Side-chain substitutions in a minibinder against an Activator of Hsp90 ATPase homologue domain

This site asks a binder to cover aromatic and methionine side chains while accommodating nearby loops rich in acidic residues, which are costly to strip of water. The target is an Activator of Hsp90 ATPase homologue 1/2-like C-terminal domain-containing protein, and the binder has 68 residues and three helices. Every structure and outcome here reflects a prediction model's view of the interface rather than a laboratory measurement.

Target sequence: MNITVETTVAAPVGKVWRAYTTPEDIKQWNAASDDWHTTAATVDLREGGAFSSRMEAKDGSMGFDFAGTYTKVVENKRIEYAFGDRTAKVEFLEAPQGVTVRVSFVAETEYPVEQQQQGWQAILNNFKRHVESH

Starting binder: SIAEELRRLLEEAWAAFRRGDVREARRLIQEFYDALEASGVDVDGDPEVKRLYLRMWDLSIQDFFMHG

Structure prediction before any mutation:
Amino acid sequence: MNITVETTVAAPVGKVWRAYTTPEDIKQWNAASDDWHTTAATVDLREGGAFSSRMEAKDGSMGFDFAGTYTKVVENKRIEYAFGDRTAKVEFLEAPQGVTVRVSFVAETEYPVEQQQQGWQAILNNFKRHVESH
Amino acid sequence: SIAEELRRLLEEAWAAFRRGDVREARRLIQEFYDALEASGVDVDGDPEVKRLYLRMWDLSIQDFFMHG
Repeated sequence: MNITVETTVAAPVGKVWRAYTTPEDIKQWNAASDDWHTTAATVDLREGGAFSSRMEAKDGSMGFDFAGTYTKVVENKRIEYAFGDRTAKVEFLEAPQGVTVRVSFVAETEYPVEQQQQGWQAILNNFKRHVESH
Repeated sequence: SIAEELRRLLEEAWAAFRRGDVREARRLIQEFYDALEASGVDVDGDPEVKRLYLRMWDLSIQDFFMHG
């Protein structure tokens, strides 16, 4: 089952693209809530390039790496990547009010789809706040 | 075996997560990753361990999104 989440960011597409793909920005917005922070990020933004983000619970109870490989990169327009046994697509759609960032992927099967969608939407909302305030 | 230990940790972590016991789930998740690291197993070279790793990795992602 596919999940699609999106948000519209009031900024030029170049700024939105850079914020989505730059490690220092990723470390700031990929901290979905008060419970977690992203302590490191690496990006090799090209077809076949790897990315990784180190995510840690702030209380030190656990951490893990979110990592994958880019399978398509079209500057300022689209990113596709493989992560685990799934793939995702990120689209940057220019509109009069800004850029709609749309993320699509196949839901994992062991947890309710609606809750997965809510989580991914929360990250995008945080991304929007990051770009619009920096 | 390492696979048996990892499977037990995975099952218990998911059970804890589904019932809302986030503290216990995280403890078990970290124990899983610690055990895997200590084992020295090449995850990509062991299909059973890789399946278990990917299932735990999915749980970690869900915790991050739901409680992060």

Each variant makes one substitution in the reference, the best design so far, which is initially the starting binder. Target residues are always marked as such, and all others are the binder's; note that both chains have a Phe64.

1. Isoleucine goes in place of Phe64, whose ring reaches from helix 3 to the target's Asn30, Trp36, Met55, Phe64 and Ile123. In the prediction, this appears detrimental to binding, and the reference stands. The variant has no reliable placement, so one can only infer that a smaller, branched side chain fills the ring's space poorly.

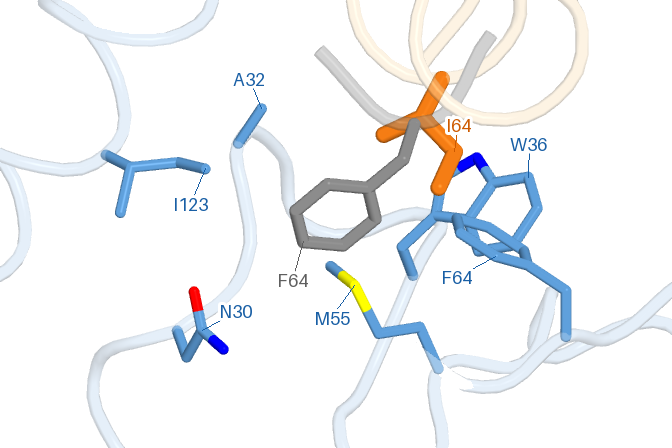
Isoleucine (orange) in place of Phe64 (gray), with target residues including Trp36, Met55 and Ile123 in blue. Each close-up shows one of several predicted models, with close polar atoms joined by dashes; some don't hold up in repeat predictions, and the text doesn't count them.

2. Leucine goes in place of Asp63, a helix 3 residue lying against the target's Trp36. Under this substitution, predicted binding is better, and the variant becomes the reference. Leu63 makes a backbone hydrogen bond to that tryptophan, Arg26 gains a salt bridge to target Asp59, and Met66 leaves target Gln115. Removing a carboxylate from beside an aromatic ring probably lowers the cost of shedding water.

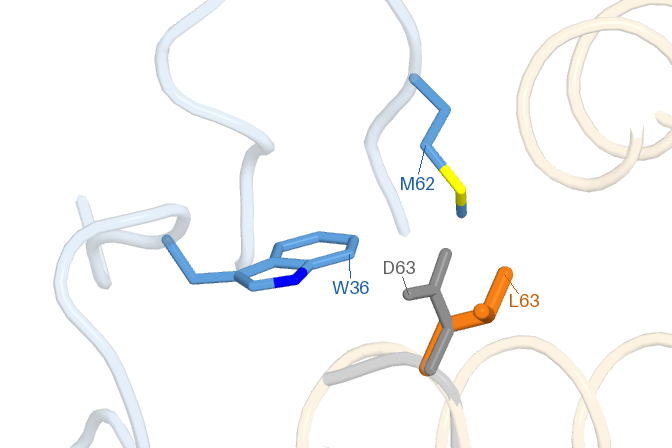
Leucine in place of Asp63, with the target's Trp36 and Met62.

3. Leucine goes in place of Ser60, which sits on helix 3 against the target's Phe64. With leucine, the binder is expected to grip the target less well, so serine stays. Leu60 meets the same ring, but Arg26 loses target Asp35 and Trp36, and Gln30 no longer rests on target Met62. The added bulk may push helix 2 out of position.

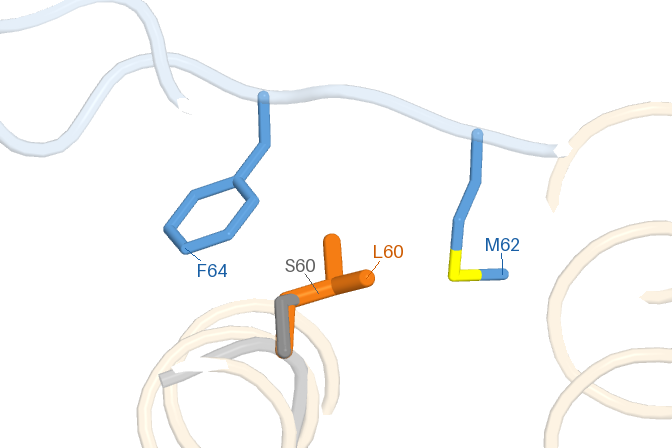
Leucine in place of Ser60, with the target's Met62 and Phe64.

4. Glutamate goes in place of Phe64, which now touches the target's Ala31 as well as its earlier partners. This sequence is predicted to bind far more loosely and is dropped. The model settles on no convincing arrangement, plausibly because a charge is expensive to bury among largely nonpolar neighbors.

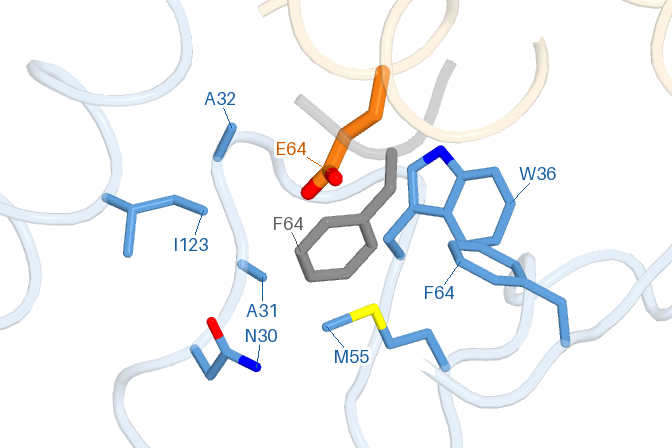
Glutamate in place of Phe64, overlaid on the reference pose, with target residues including Trp36, Met55 and Phe64.

5. Methionine goes in place of Phe64, amid the same cluster around the target's Trp36, Met55 and Ile123. It seems to hurt modelled binding badly, and phenylalanine is kept. The binder shifts, Met64 lands on the target's Tyr111, Gln115 and Gln116, and the Leu63 hydrogen bond disappears. Together with isoleucine and glutamate, this suggests that the ring's shape matters along with its hydrophobicity.

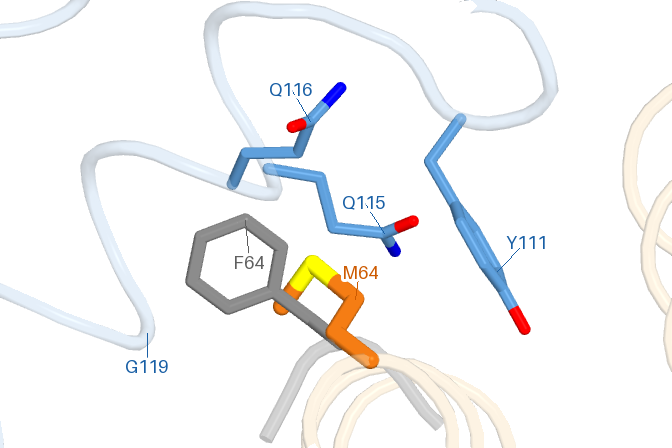
Methionine in place of Phe64, with the reference overlaid on the new pose beside the target's Tyr111, Gln115 and Gln116.

6. Methionine goes in place of Asp58 on helix 3, which forms a salt bridge with the target's Arg86 but also lies against the like-charged target Glu108. The computation suggests much poorer binding, so the reference holds. The binder docks differently, with Met58 on the target's Trp36, Met55 and Phe64. Losing the salt bridge probably outweighs any relief from repulsion.

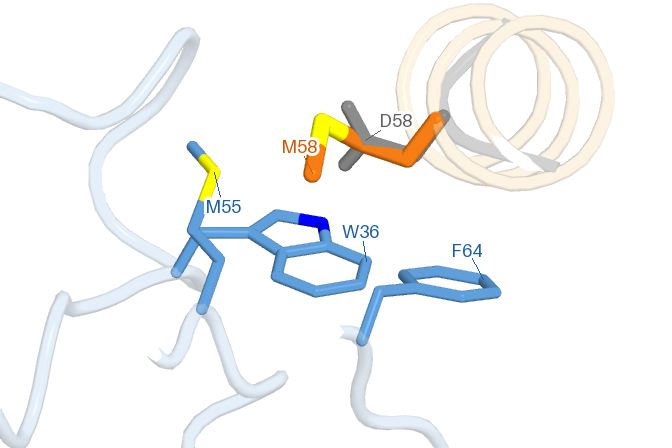
Methionine in place of Asp58, with the reference overlaid on the new pose beside the target's Trp36, Met55 and Phe64.

7. Phenylalanine goes in place of Trp57 on helix 3, which hydrogen bonds to the backbone of target Asp65 and covers target Phe66, Phe83 and Gly84. This appears beneficial to predicted binding and is carried forward. Phe57 gives up the hydrogen bond but keeps the packing and adds target Phe64, while Leu54 reaches target Gly84. The smaller ring likely seats better in this aromatic patch.

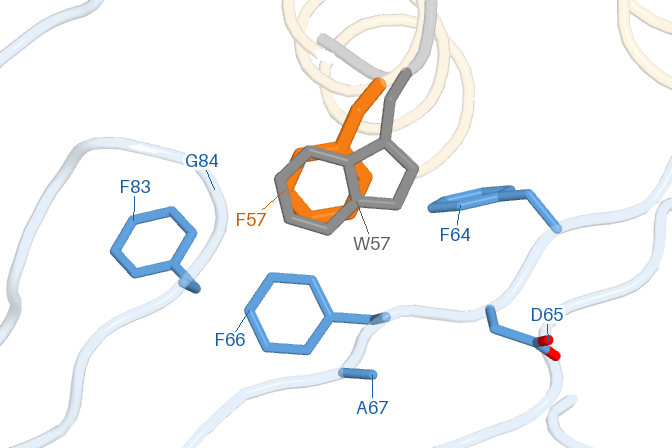
Phenylalanine in place of Trp57, with target residues including Phe64, Phe66 and Phe83.

8. Arginine goes in place of Gln30 on helix 2, which rests on the target's Met62 and hydrogen bonds to the backbone of target Gly63. Under this substitution, computed binding is far worse, and glutamine remains. Arg30 bonds to the backbone of target Gly60 instead, and His67 gains a hydrogen bond to target Asp35. The longer side chain may overshoot the spot that glutamine fits.

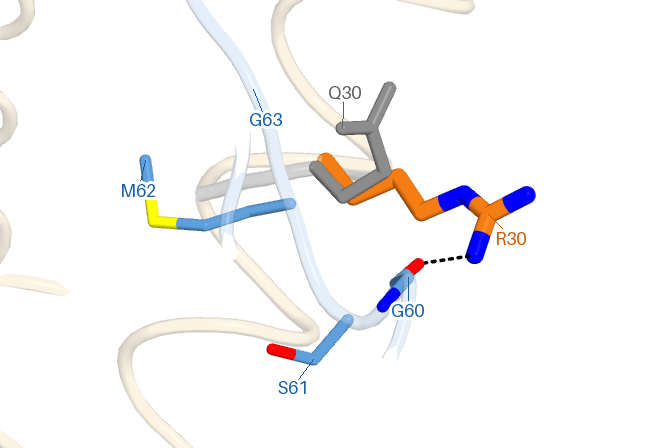
Arginine in place of Gln30, with the target's Gly60 through Gly63.

9. Lysine goes in place of Trp14, which leans from helix 1 onto the target's Glu110. With lysine, the binder is predicted to grip much better, making this the reference. Lys14 forms a salt bridge with that glutamate, which presumably suits an acidic loop better than an indole does. Elsewhere, Arg55 pairs with target Asp85, Leu59 meets target Tyr111 and Gln62 hydrogen bonds to target Gln115.

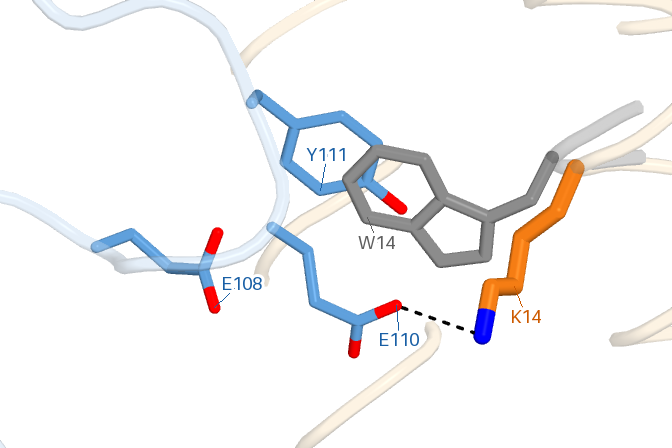
Lysine in place of Trp14, with the target's Glu108, Glu110 and Tyr111.

10. Serine goes in place of Asp58, still paired with the target's Arg86 and now near both target Asp85 and Glu108. The resulting sequence is expected to bind far more loosely and is set aside. The binder again sits differently, with Ser58 hydrogen bonding to the target's Ser33 and Asp35. Since polar and nonpolar replacements both fare badly, the charge pair probably fixes the orientation.

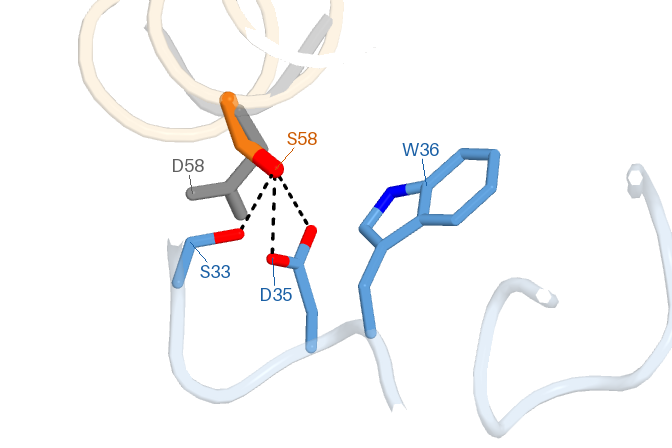
Serine in place of Asp58, with the reference overlaid on the new pose beside the target's Ser33, Asp35 and Trp36.

11. Arginine goes in place of Phe57, which contacts the target's Phe64, Phe66, Phe83 and Gly84. This seems to hurt predicted binding severely, leaving the reference unchanged. No dependable complex emerges; a likely reason is that the aromatic patch compensates poorly for burying a charge.

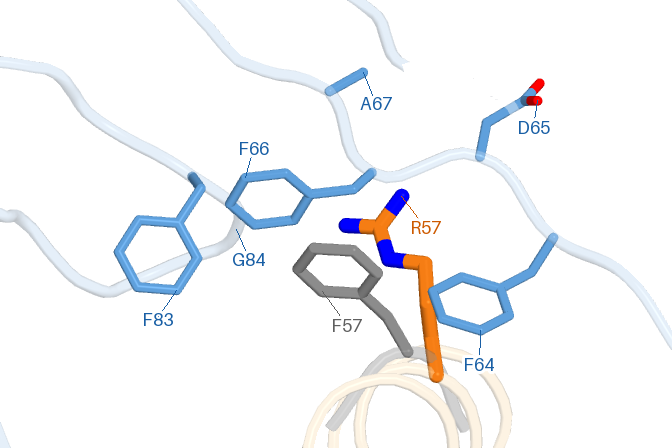
Arginine in place of Phe57, with target residues including Phe64, Phe66 and Phe83.

12. Tyrosine goes in place of Leu59, a helix 3 neighbor of the target's Tyr111. Modelling points to far poorer binding, so leucine stays. Tyr59 hydrogen bonds to target Glu110 instead, while Leu54 and Arg55 both lose target Asp85. Accommodating the larger, more polar ring may pull this part of the helix away.

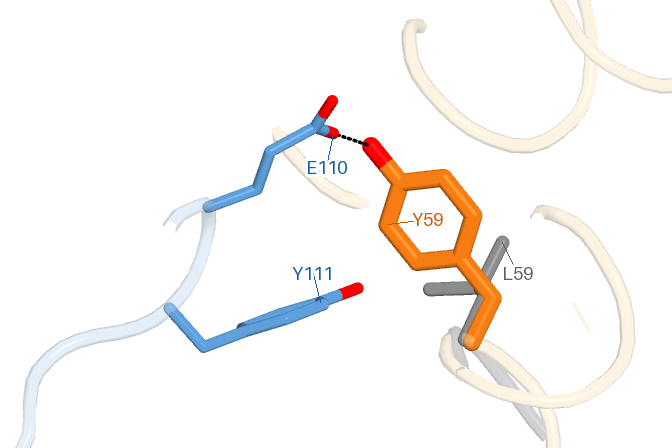
Tyrosine in place of Leu59, with the target's Glu110 and Tyr111.

13. Lysine goes in place of Gly68, the final residue of the tail, which has a backbone hydrogen bond to the target's Asp35. The substitution appears inconsequential for computed binding and is not adopted. Lys68 lies against that aspartate without a salt bridge, and Leu63 loses target Met62. The terminus may be too mobile to hold a charge pair.

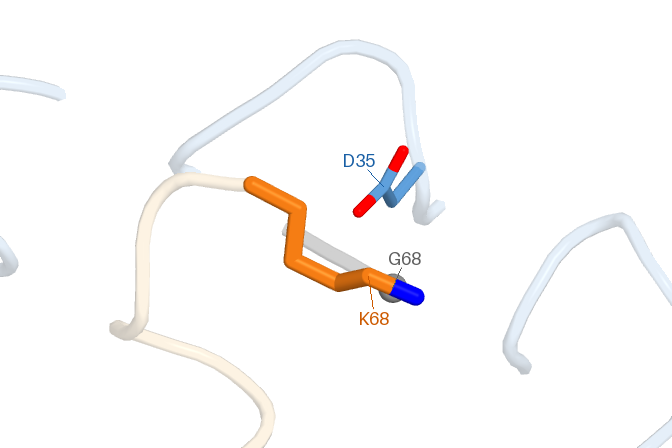
Lysine in place of Gly68, with the reference overlaid on the new pose beside the target's Asp35.

14. Lysine goes in place of Leu54, which lies on helix 3 over the target's Gly84 and Asp85. Predicted binding is much worse under this substitution, and it is discarded. The binder cannot be placed with confidence, so no new contacts explain the result. Leucine's nonpolar packing may be worth more than a positive charge near the aspartate.

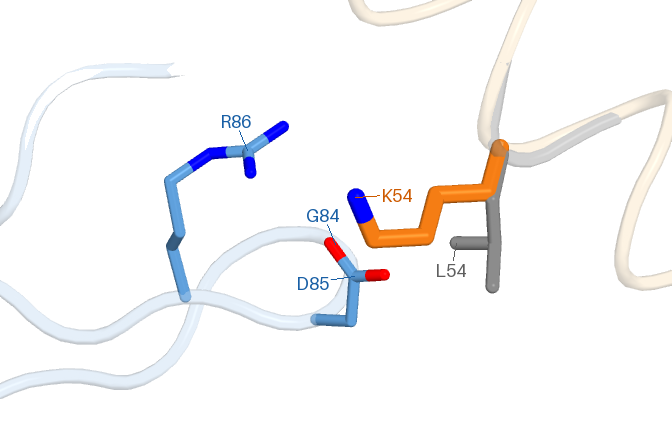
Lysine in place of Leu54, overlaid on the reference pose, with the target's Gly84, Asp85 and Arg86.

15. Tyrosine goes in place of Ser60, still next to the target's Phe64. With tyrosine, the modelled grip is far worse, and serine is retained. The prediction yields no well-defined binding mode. Leucine is also unfavorable here and the larger tyrosine more so, which suggests a shortage of room.

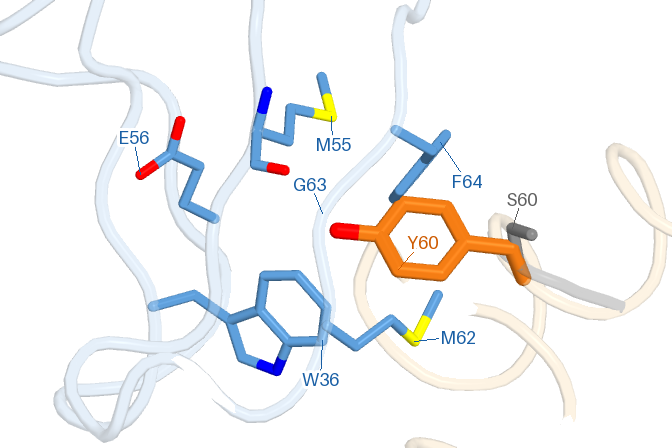
Tyrosine in place of Ser60, overlaid on the reference pose, with target residues including Met55, Met62 and Phe64.

16. Methionine goes in place of Ile61 on helix 3, which touches the target's Phe64, Phe66 and Phe83. This sequence is predicted to bind about as tightly, so the reference stands. Met61 keeps target Phe64 and trades the other rings for target Trp120, while Phe57 loses target Gly84. One set of hydrophobic contacts apparently stands in for another.

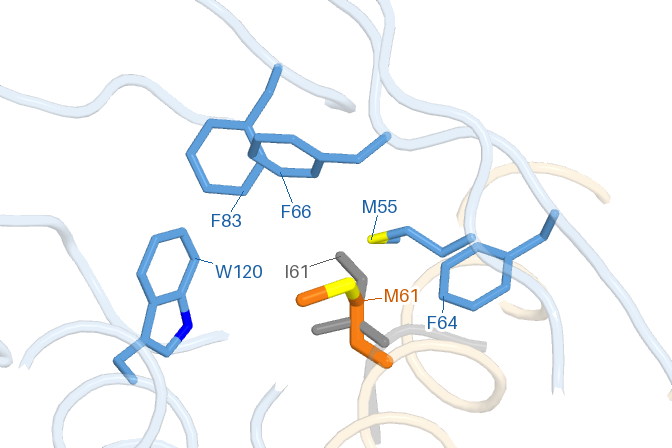
Methionine in place of Ile61, with target residues including Phe64, Phe66, Phe83 and Trp120.

The best design overall carries lysine in place of Trp14, phenylalanine in place of Trp57 and leucine in place of Asp63. It ranks far above the start in predicted binding, and its interface is modelled with confidence.

Final binder: SIAEELRRLLEEAKAAFRRGDVREARRLIQEFYDALEASGVDVDGDPEVKRLYLRMFDLSIQLFFMHG

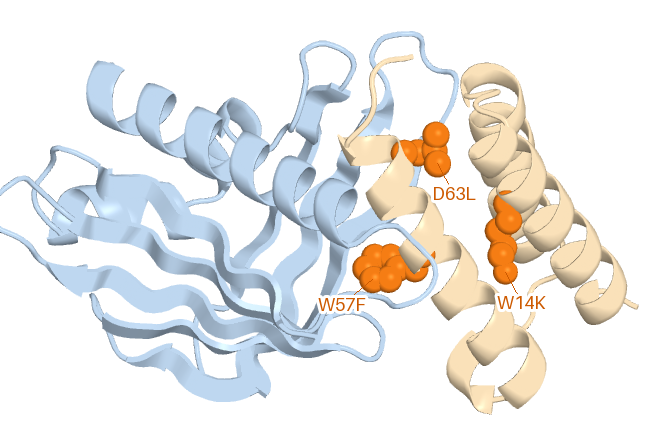
The final complex, with the target pale blue, the binder pale orange and the substituted Lys14, Phe57 and Leu63 as orange spheres.

The predictions favor an interface centered on helix 3. They prefer phenylalanine at position 64, against the target's Trp36, Met55 and Ile123, and at position 57, against the target's Phe64, Phe66 and Phe83. Around those rings they favor leucine at 54, 59 and 63, a small residue at 60, and either isoleucine or methionine at 61.

Among polar positions, they favor Asp58 opposite the target's Arg86, Lys14 joining Arg18 at the target's Glu110, and Gln30 at the backbone of the target's Gly63. Acidic loops do not make positive charge useful everywhere, since lysine at 68 brings no predicted gain. The substitutions to avoid, by these predictions, are lysine at 54, arginine at 30 or 57, tyrosine at 59, bulk at 60, and those that remove the carboxylate at 58 or the aromatic ring at 64.